Solved examples in nanobody design against the Biogenesis AIM24 protein

The target is the Biogenesis AIM24 protein from Streptomycetaceae, possibly one domain of it.

Target sequence: MIEELGDRWLIRLRGNPVLAVRRTEAALSVTFADEVVLTIAGPALLTEGPATAPGAAAVTGDGWGRLVGSTVLSAVAFKSGALRLVFSTGHHLNVGGAEPGTEASLQKPGVFCWSCRPGGSAMEILGAGD

Starting nanobody: QVQLVESGGGLVQAGGSLRLSCAASGRTSSIPSSGWFRQAPGKEREFVAVVVILFDRTDYAHSVKGRFTISRDNAKNTVYLQMNSLKPEDTAVYYCAVKAFGDDGPLKYYWGQGTQVTVSS

Computed backbone of the complex, before any changes:
Amino acid sequence: MIEELGDRWLIRLRGNPVLAVRRTEAALSVTFADEVVLTIAGPALLTEGPATAPGAAAVTGDGWGRLVGSTVLSAVAFKSGALRLVFSTGHHLNVGGAEPGTEASLQKPGVFCWSCRPGGSAMEILGAGD
Amino acid sequence: QVQLVESGGGLVQAGGSLRLSCAASGRTSSIPSSGWFRQAPGKEREFVAVVVILFDRTDYAHSVKGRFTISRDNAKNTVYLQMNSLKPEDTAVYYCAVKAFGDDGPLKYYWGQGTQVTVSS
Repeated sequence: MIEELGDRWLIRLRGNPVLAVRRTEAALSVTFADEVVLTIAGPALLTEGPATAPGAAAVTGDGWGRLVGSTVLSAVAFKSGALRLVFSTGHHLNVGGAEPGTEASLQKPGVFCWSCRPGGSAMEILGAGD
Repeated sequence: QVQLVESGGGLVQAGGSLRLSCAASGRTSSIPSSGWFRQAPGKEREFVAVVVILFDRTDYAHSVKGRFTISRDNAKNTVYLQMNSLKPEDTAVYYCAVKAFGDDGPLKYYWGQGTQVTVSS
């Protein structure tokens, strides 16, 4: 499930579908199959294509709902504290960093929990997650 | 890349007000948060205020809560810091900062040149 590299963790979520996107005043959650949940209470940017591409623009408002029914193509947690997900729609989601106003987590209960908050990010591996 | 230009600093008496502006140019559509930091002579740069754009949520250093207000104007790519009830201890160079995603994912800070705020007693 989790492969550790020098500067990042690779998270094996390829093919996992997005089931829901829910937003409150303080947080946004993306629910995937297999009880995987991403919770965002800090900076995040959803773009069509890579965030650094020429002409990249943030998806706003109801555009986040377009992820429902898509699947994950890749998921990477950088040891610097950012998380990137790429979806079958071509959307890229970049989450975060470790500074004031940053909180986020990606977890599969009993298997792994990645979290980011002021002071740093952590990957906890709780089971094999095969 | 993002370029930031601060303005609005100056000399003001204690109890007065100033409004700082930070105009952003370049790759501005990819900025998830904008903020203000300050540095007094002989001290480290410290956090003042941030706005997280996804939630339009603000946060402040304890020392400025209730006196300072961060806001933004999307049409002008500009972030403001309204500073009221200024104290001599607010004297510092004020820096605008934005955090943007880099080419390979990690967030990077971009900083303005700074604008001096001096509060006389």

Residues are numbered sequentially along each chain. Structures and outcomes alike are computed, by comparing modelled interfaces, and none has been measured.

Is the F55I, G102A variant, with substitutions in CDR2 and CDR3, worse at binding the target than the parent, here the starting design?

Result: Yes, it is predicted to be worse, and the parent stays. In the parent, Phe55 packs on the target's Ala26, Ala27, Leu28, Ile40, Ala41 and Gly42; Ile55 keeps only Ala27 and Ala41. The smaller, non-aromatic side chain probably covers less of this greasy patch. Position 102 only grazes the target's Thr52 before and after, so the contacts give little reason to blame G102A, though the pair is not separated.

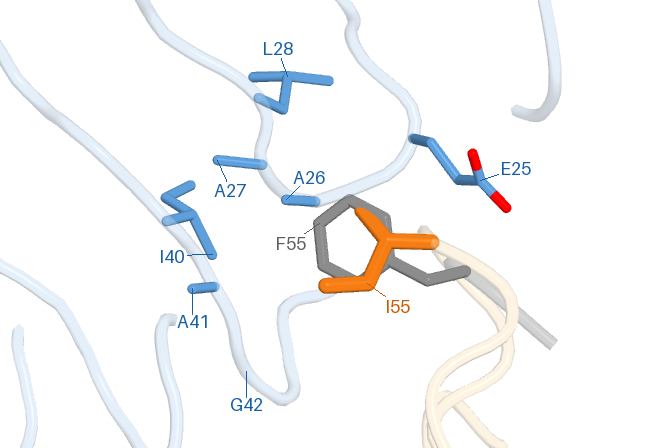
Close-up of F55I, old side chain gray and new one orange, with the target's Glu25, Ala26, Ala27, Leu28, Ile40, Ala41 and Gly42 in blue. Here and below, any dashes link polar atoms that lie close in one sampled model; a bond that most other predictions lack is treated as absent in the text.

I'd welcome your opinion on whether F55H in CDR2 with L107F in CDR3 pushes the affinity of the binder up or down.

Result: Down, by prediction, and the parent is unchanged. The parent's Phe55 lies on the target's hydrophobic patch, while Leu107 packs on the target's Gly96 and Gly97. The model cannot place the variant confidently, so its new contacts are unknown. Histidine is more polar than phenylalanine and probably suits the patch less well; what L107F contributes cannot be told.

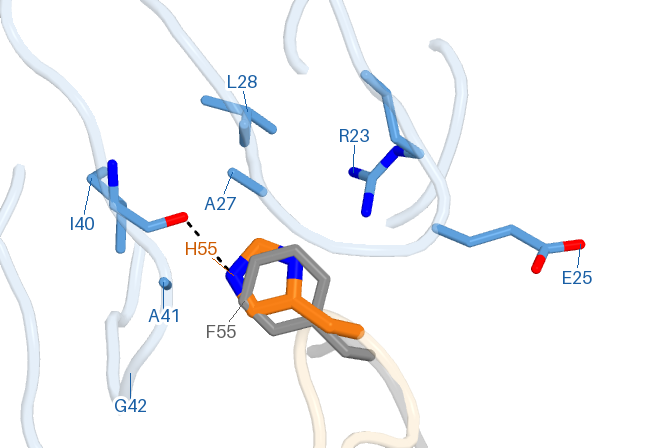
Close-up of F55H, with the target's Arg23, Glu25, Ala27, Leu28, Ile40, Ala41 and Gly42 drawn.

In terms of binding, is the F55L, D104I variant, altered in CDR2 and CDR3, an improvement or a regression over the parent?

Result: A regression, the model predicts, so the parent is kept. Leu55 packs on the target's Arg23 and Ala27, losing most of the surface that Phe55 covers. Leucine is hydrophobic but lacks the broad aromatic ring, which may be why it falls short. Asp104 only brushes the target's Phe78 and Arg84, and Ile104 makes no steady contact. Nearby, Leu54 gains packing on Leu28 and Ile40, evidently without making up the loss.

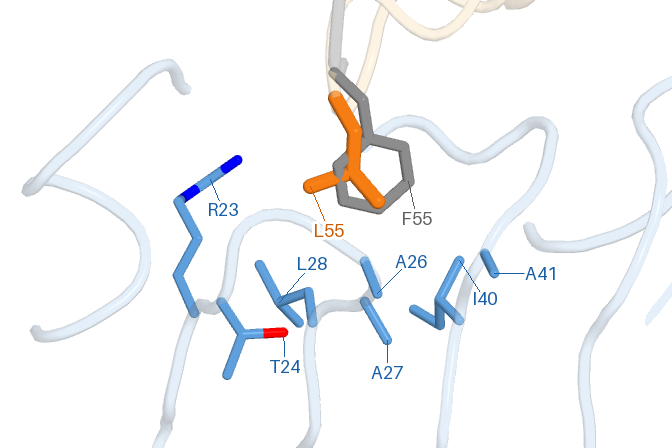
Close-up of F55L, with the target's Arg23, Thr24, Ala26, Ala27, Leu28, Ile40 and Ala41 drawn.

Is the V52K, L54V, Y109E variant, with two substitutions in CDR2 and one in CDR3, worse at binding the target than the parent?

Result: Yes, it is predicted to be far worse, and the parent stays. Val52 packs on the target's Gly42 and Pro43. Leu54 packs on Trp64, and its backbone hydrogen-bonds to Arg23. Tyr109 sits lightly against Glu99. The variant has no reliable modelled pose. A charged lysine probably fits poorly where a small hydrophobic side chain sat, and Glu109 would put negative charge near the target's Glu99, but the shares of blame are unknown.

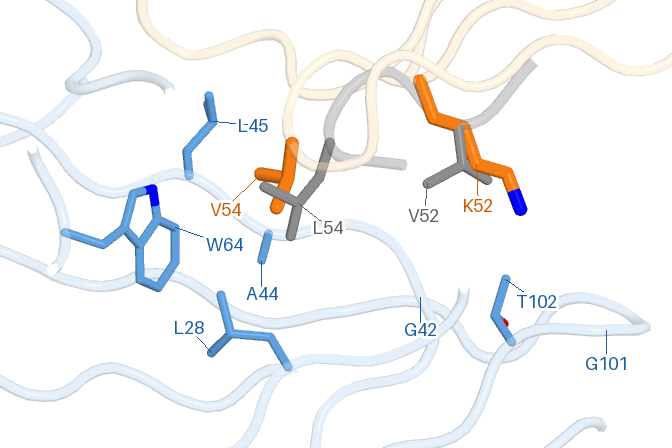
Close-up of L54V and V52K, with the target's Leu28, Gly42, Ala44, Leu45, Trp64, Gly101 and Thr102 drawn.

I'd welcome your opinion on whether K99R with L107Y, both in CDR3, pushes the affinity of the binder up or down.

Result: Up, by prediction, and this variant becomes the parent. Arg99 keeps the salt bridge that Lys99 makes with the target's Glu99 and now packs on Ala98. Tyr107 retains Leu107's packing on Gly96 and Gly97, adds Ala82, and hydrogen-bonds to the backbone of both glycines. Tyrosine's mix of aromatic ring and polar hydroxyl plausibly helps here, though the two substitutions are not tested apart. The binder's Ser33 also gains a hydrogen bond to Glu99.

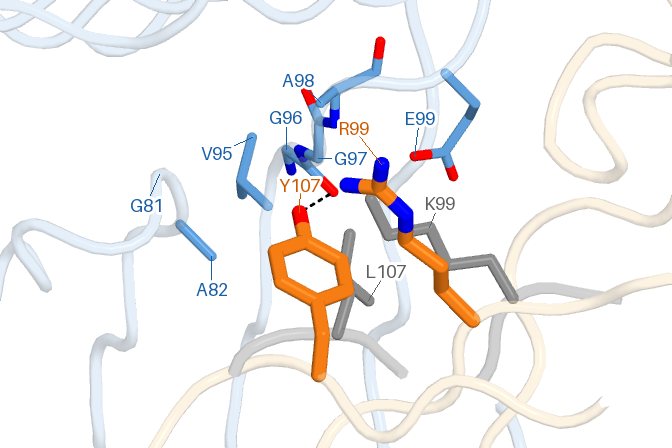
Close-up of L107Y and K99R, with the target's Gly81, Ala82, Val95, Gly96, Gly97, Ala98 and Glu99 drawn.

In terms of binding, is the L54E, G105P, P106K variant, changed once in CDR2 and twice in CDR3, an improvement or a regression over the parent?

Result: A regression, and a large one by prediction; the parent holds. Leu54 packs on the target's Trp64, whereas Gly105 and Pro106 merely skim Phe78, with Pro106 also near Ser80. The variant's pose is too uncertain to read. Replacing a hydrophobic side chain beside a tryptophan with a charged one is a likely problem, but the CDR3 changes may matter too.

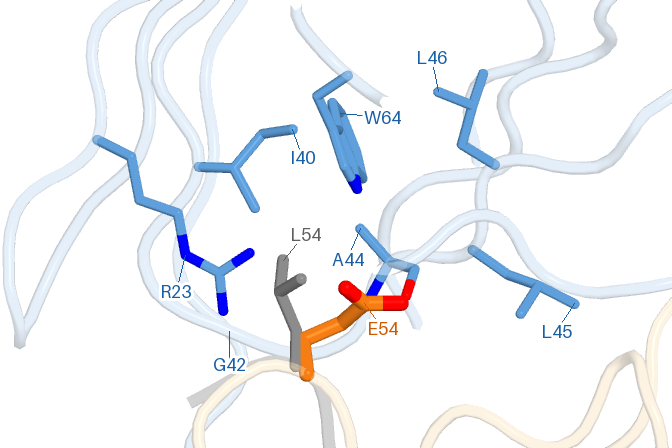
Close-up of L54E laid onto the earlier design's pose, with the target's Arg23, Ile40, Gly42, Ala44, Leu45, Leu46 and Trp64 drawn.

Is the S29Y, S33R variant, with both substitutions in CDR1, worse at binding the target than the parent?

Result: Yes, far worse by prediction, and the parent stays. Ser29 hydrogen-bonds to the backbone of the target's Ala56, and Ser33 to Glu99. The model offers no dependable placement for the variant. Both replacements are much bulkier than serine, so crowding is a reasonable suspicion; which one does the harm is not shown.

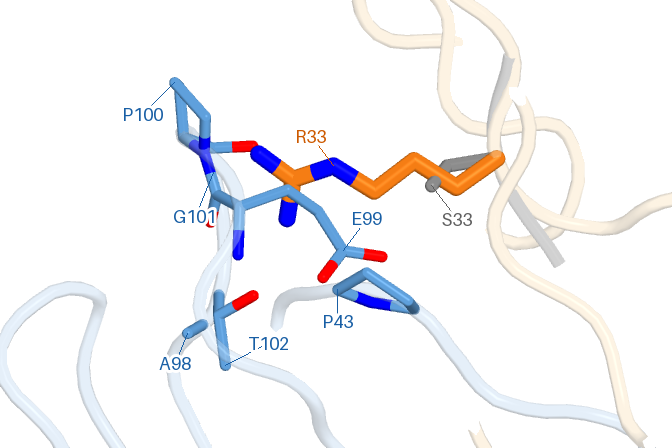
Close-up of S33R laid onto the earlier design's pose, with the target's Pro43, Ala98, Glu99, Pro100, Gly101 and Thr102 drawn.

I'd welcome your opinion on whether S29D in CDR1, F55W in CDR2 and Y107L in CDR3 together push the affinity of the binder up or down.

Result: Down, and far down by prediction, so the parent remains. Trp55 actually keeps all of Phe55's packing, adds the target's Arg23, and hydrogen-bonds to the backbone of Gly42. Elsewhere there are losses: Asp29 no longer hydrogen-bonds to Ala56, and Leu107 is left with glancing contacts in place of Tyr107's packing and hydrogen bonds. Those losses probably outweigh the gains at 55, but no substitution is isolated.

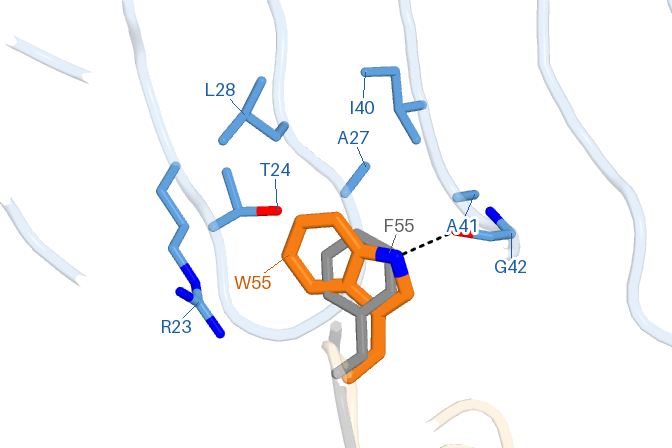
Close-up of F55W, with the target's Arg23, Thr24, Ala27, Leu28, Ile40, Ala41 and Gly42 drawn.

In terms of binding, is the D104M, Y107T variant, with both substitutions in CDR3, an improvement or a regression over the parent?

Result: An improvement, the model predicts, and it becomes the new parent. Met104 packs on the target's Arg8, which Asp104 only brushed. Yet Thr107 gives up every steady contact that Tyr107 made, and Phe55 loses Gly42. Phe101 gains packing on Gly96. The contacts do not fully explain the gain; the longer, hydrophobic methionine may contribute.

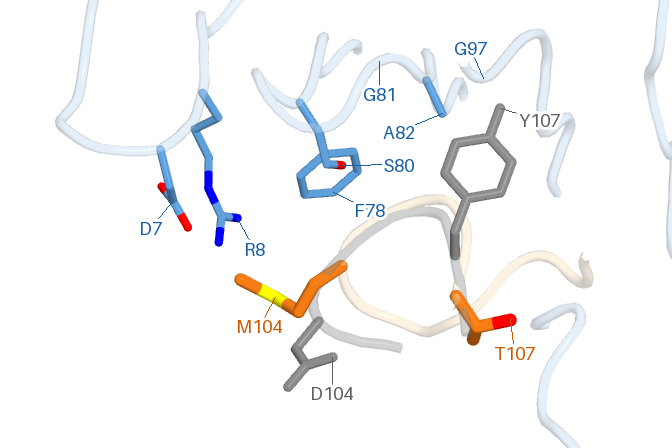
Close-up of Y107T and D104M, with the target's Asp7, Arg8, Phe78, Ser80, Gly81, Ala82 and Gly97 drawn.

Is the D59Y, G102A variant, changed in CDR2 and CDR3, worse at binding the target than the parent?

Result: Yes, it is predicted to be worse, and the parent is retained. This is puzzling from the contacts: Asp59 has no steady partner, while Tyr59 packs on the target's Gly101, and Ala102 still only grazes the surface. Arg57 exchanges a hydrogen bond to the backbone of Gly101 for one to Ala26. Nothing here accounts clearly for the decline.

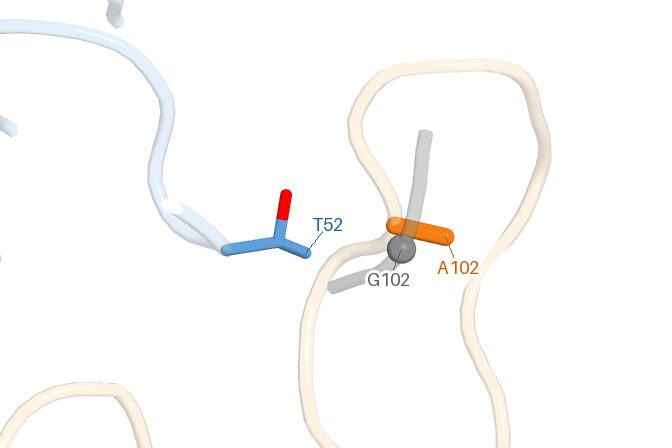
Close-up of G102A, with the target's Thr52 drawn.

I'd welcome your opinion on whether D59Y in CDR2 with P106G and T107Y in CDR3 pushes the affinity of the binder up or down.

Result: Up, and far up by prediction; this is the new parent. Tyr59 packs on the target's Pro100 and Gly101. Tyr107 packs on Gly81, Ala82, Gly96 and Gly97 and hydrogen-bonds to the backbone of Gly81, Ala82 and Gly97, where Thr107 had no steady contact. Gly106 swaps Pro106's packing on Ser80 and Ala82 for a backbone hydrogen bond to Ser80. The larger, aromatic tyrosines probably help, but the three changes arrive together.

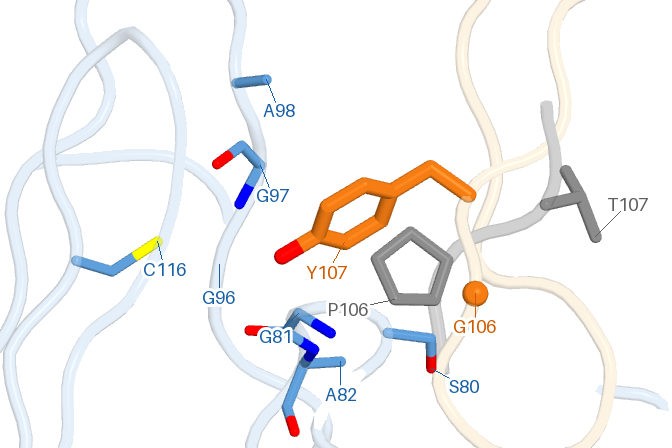
Close-up of T107Y and P106G, with the target's Ser80, Gly81, Ala82, Gly96, Gly97, Ala98 and Cys116 drawn.

In terms of binding, is the V52Q, F101Y variant, changed in CDR2 and CDR3, an improvement or a regression over the parent?

Result: A regression, predicted to be large, so the parent stays. Val52 packs on the target's Gly42, Pro43 and Gly101; Phe101 packs on Ala44, Leu45, Ala82, Asn94, Val95 and Gly96. The variant's pose is not trustworthy. Both substitutions add polarity at mainly hydrophobic contacts, a plausible cause that cannot be assigned to either one.

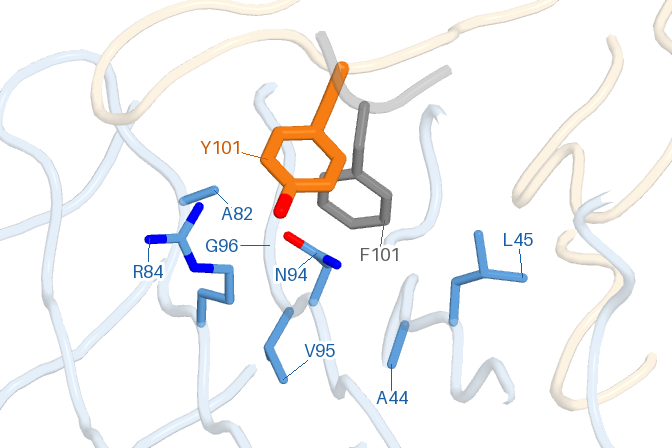
Close-up of F101Y laid onto the earlier design's pose, with the target's Ala44, Leu45, Ala82, Arg84, Asn94, Val95 and Gly96 drawn.

Is the G102Y, Y107H variant, with both substitutions in CDR3, worse at binding the target than the parent?

Result: Yes, far worse by prediction, and the parent is kept. His107 packs only on the target's Gly97, losing Tyr107's hydrogen bonds and the rest of its packing. Tyr102, despite its size, still just touches Thr52. The smaller ring of histidine probably covers less surface, though G102Y may also do damage.

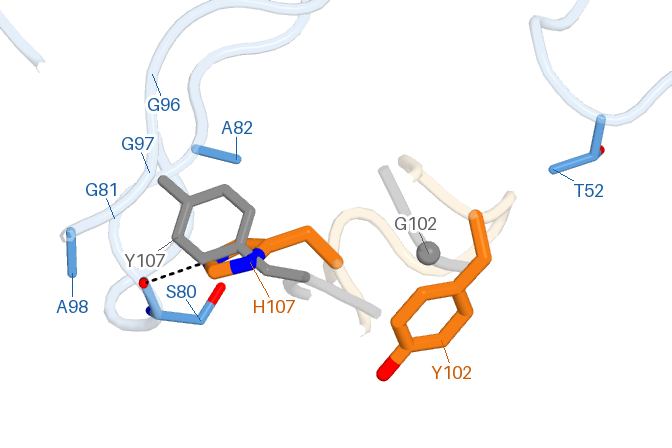
Close-up of Y107H and G102Y, with the target's Thr52, Ser80, Gly81, Ala82, Gly96, Gly97 and Ala98 drawn.

I'd welcome your opinion on whether V52L, L54K and R57Y, all in CDR2, push the affinity of the binder up or down.

Result: Down, and by a wide margin in the prediction; the parent remains. Val52 and Leu54 supply hydrophobic packing, while Arg57 hydrogen-bonds to the backbone of the target's Glu25, Ala26 and Ala41. No new contacts can be read confidently. Lysine puts charge where Leu54 met Trp64, and tyrosine lacks arginine's positive charge; either could hurt, and the trial does not separate them.

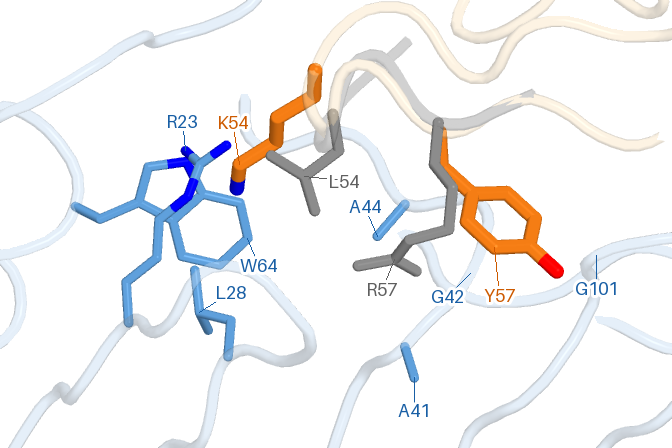
Close-up of L54K and R57Y laid onto the earlier design's pose, with the target's Arg23, Leu28, Ala41, Gly42, Ala44, Trp64 and Gly101 drawn.

In terms of binding, is the R57V, R99N variant, changed in CDR2 and CDR3, an improvement or a regression over the parent?

Result: A regression, again predicted to be large, and the parent holds. Valine cannot form the side-chain hydrogen bonds that Arg57 makes, and uncharged asparagine cannot keep Arg99's salt bridge with the target's Glu99. Losing both arginines is a likely reason, but their separate weights are unknown, and the variant's pose is unclear.

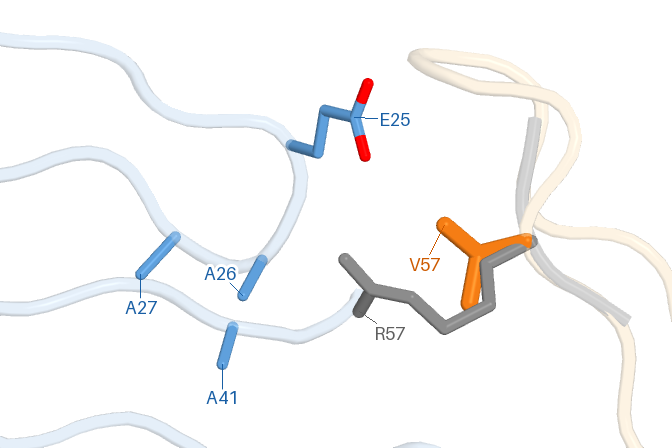
Close-up of R57V laid onto the earlier design's pose, with the target's Glu25, Ala26, Ala27 and Ala41 drawn.

Is the R27I, Y107R, Y109H variant, with one substitution in CDR1 and two in CDR3, worse at binding the target than the parent?

Result: Yes, far worse by prediction, and the parent stands. Arg27 and Tyr109 are only lightly involved, near the target's Thr52 and Ala53 and near Glu99 respectively. Tyr107 is heavily engaged, and arginine lacks its aromatic ring, so that change is the likeliest culprit. The uncertain pose leaves this an inference.

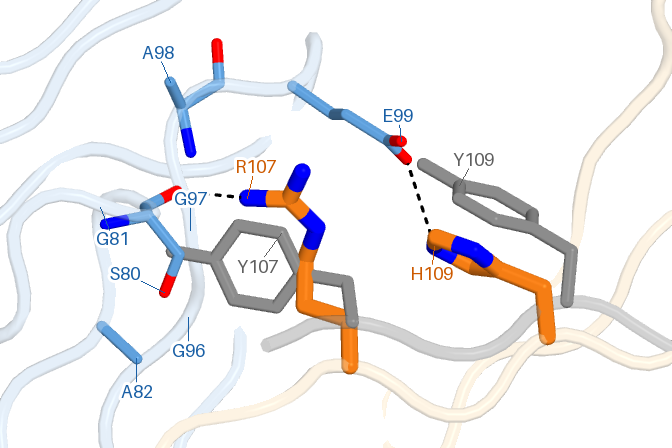
Close-up of Y107R and Y109H, with the target's Ser80, Gly81, Ala82, Gly96, Gly97, Ala98 and Glu99 drawn.

The best design overall is the D59Y, P106G, T107Y variant, predicted to bind far better than the starting nanobody. It differs from the start by D59Y, K99R, D104M, P106G and L107Y.

Final nanobody: QVQLVESGGGLVQAGGSLRLSCAASGRTSSIPSSGWFRQAPGKEREFVAVVVILFDRTYYAHSVKGRFTISRDNAKNTVYLQMNSLKPEDTAVYYCAVRAFGDMGGYKYYWGQGTQVTVSS

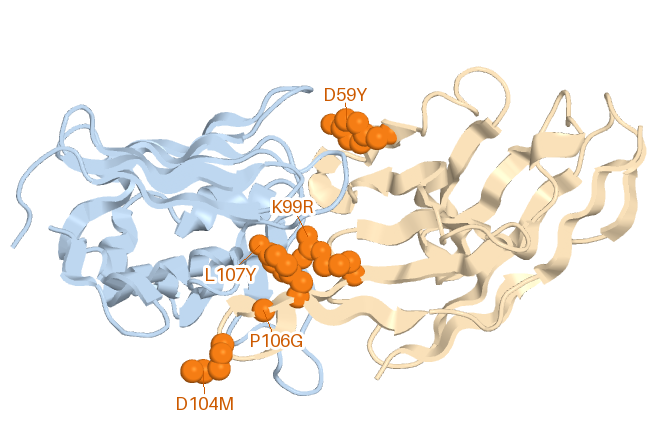
The whole final complex, target pale blue and binder pale orange, with side chains that differ from the start as orange spheres.

What does this target want from a binder? The predictions favor an aromatic, hydrophobic side chain at 55, over the target's Ala27, Leu28, Ile40 and Ala41: isoleucine, leucine and histidine all appear in worse variants, and tryptophan's good contacts did not rescue its variant. They favor keeping Val52, Leu54 and Phe101 hydrophobic, and avoiding charge at 52 and 54; even V52L and L54V occur in failing combinations, so shape may matter too. Arginine suits 57, facing backbone, and 99, facing Glu99. Small serines suit 29 and 33. Tyrosine is the best-supported choice at 107, against Gly81, Ala82, Gly96 and Gly97, although a threonine variant once advanced alongside D104M. Tyr59 and Gly106 belong to the best design, but Tyr59 also appears in a worse variant, and neither is proven alone. Met104 is favored with similar caution. Gly102 is best left alone, since every variant changing it fared worse, always with a partner substitution.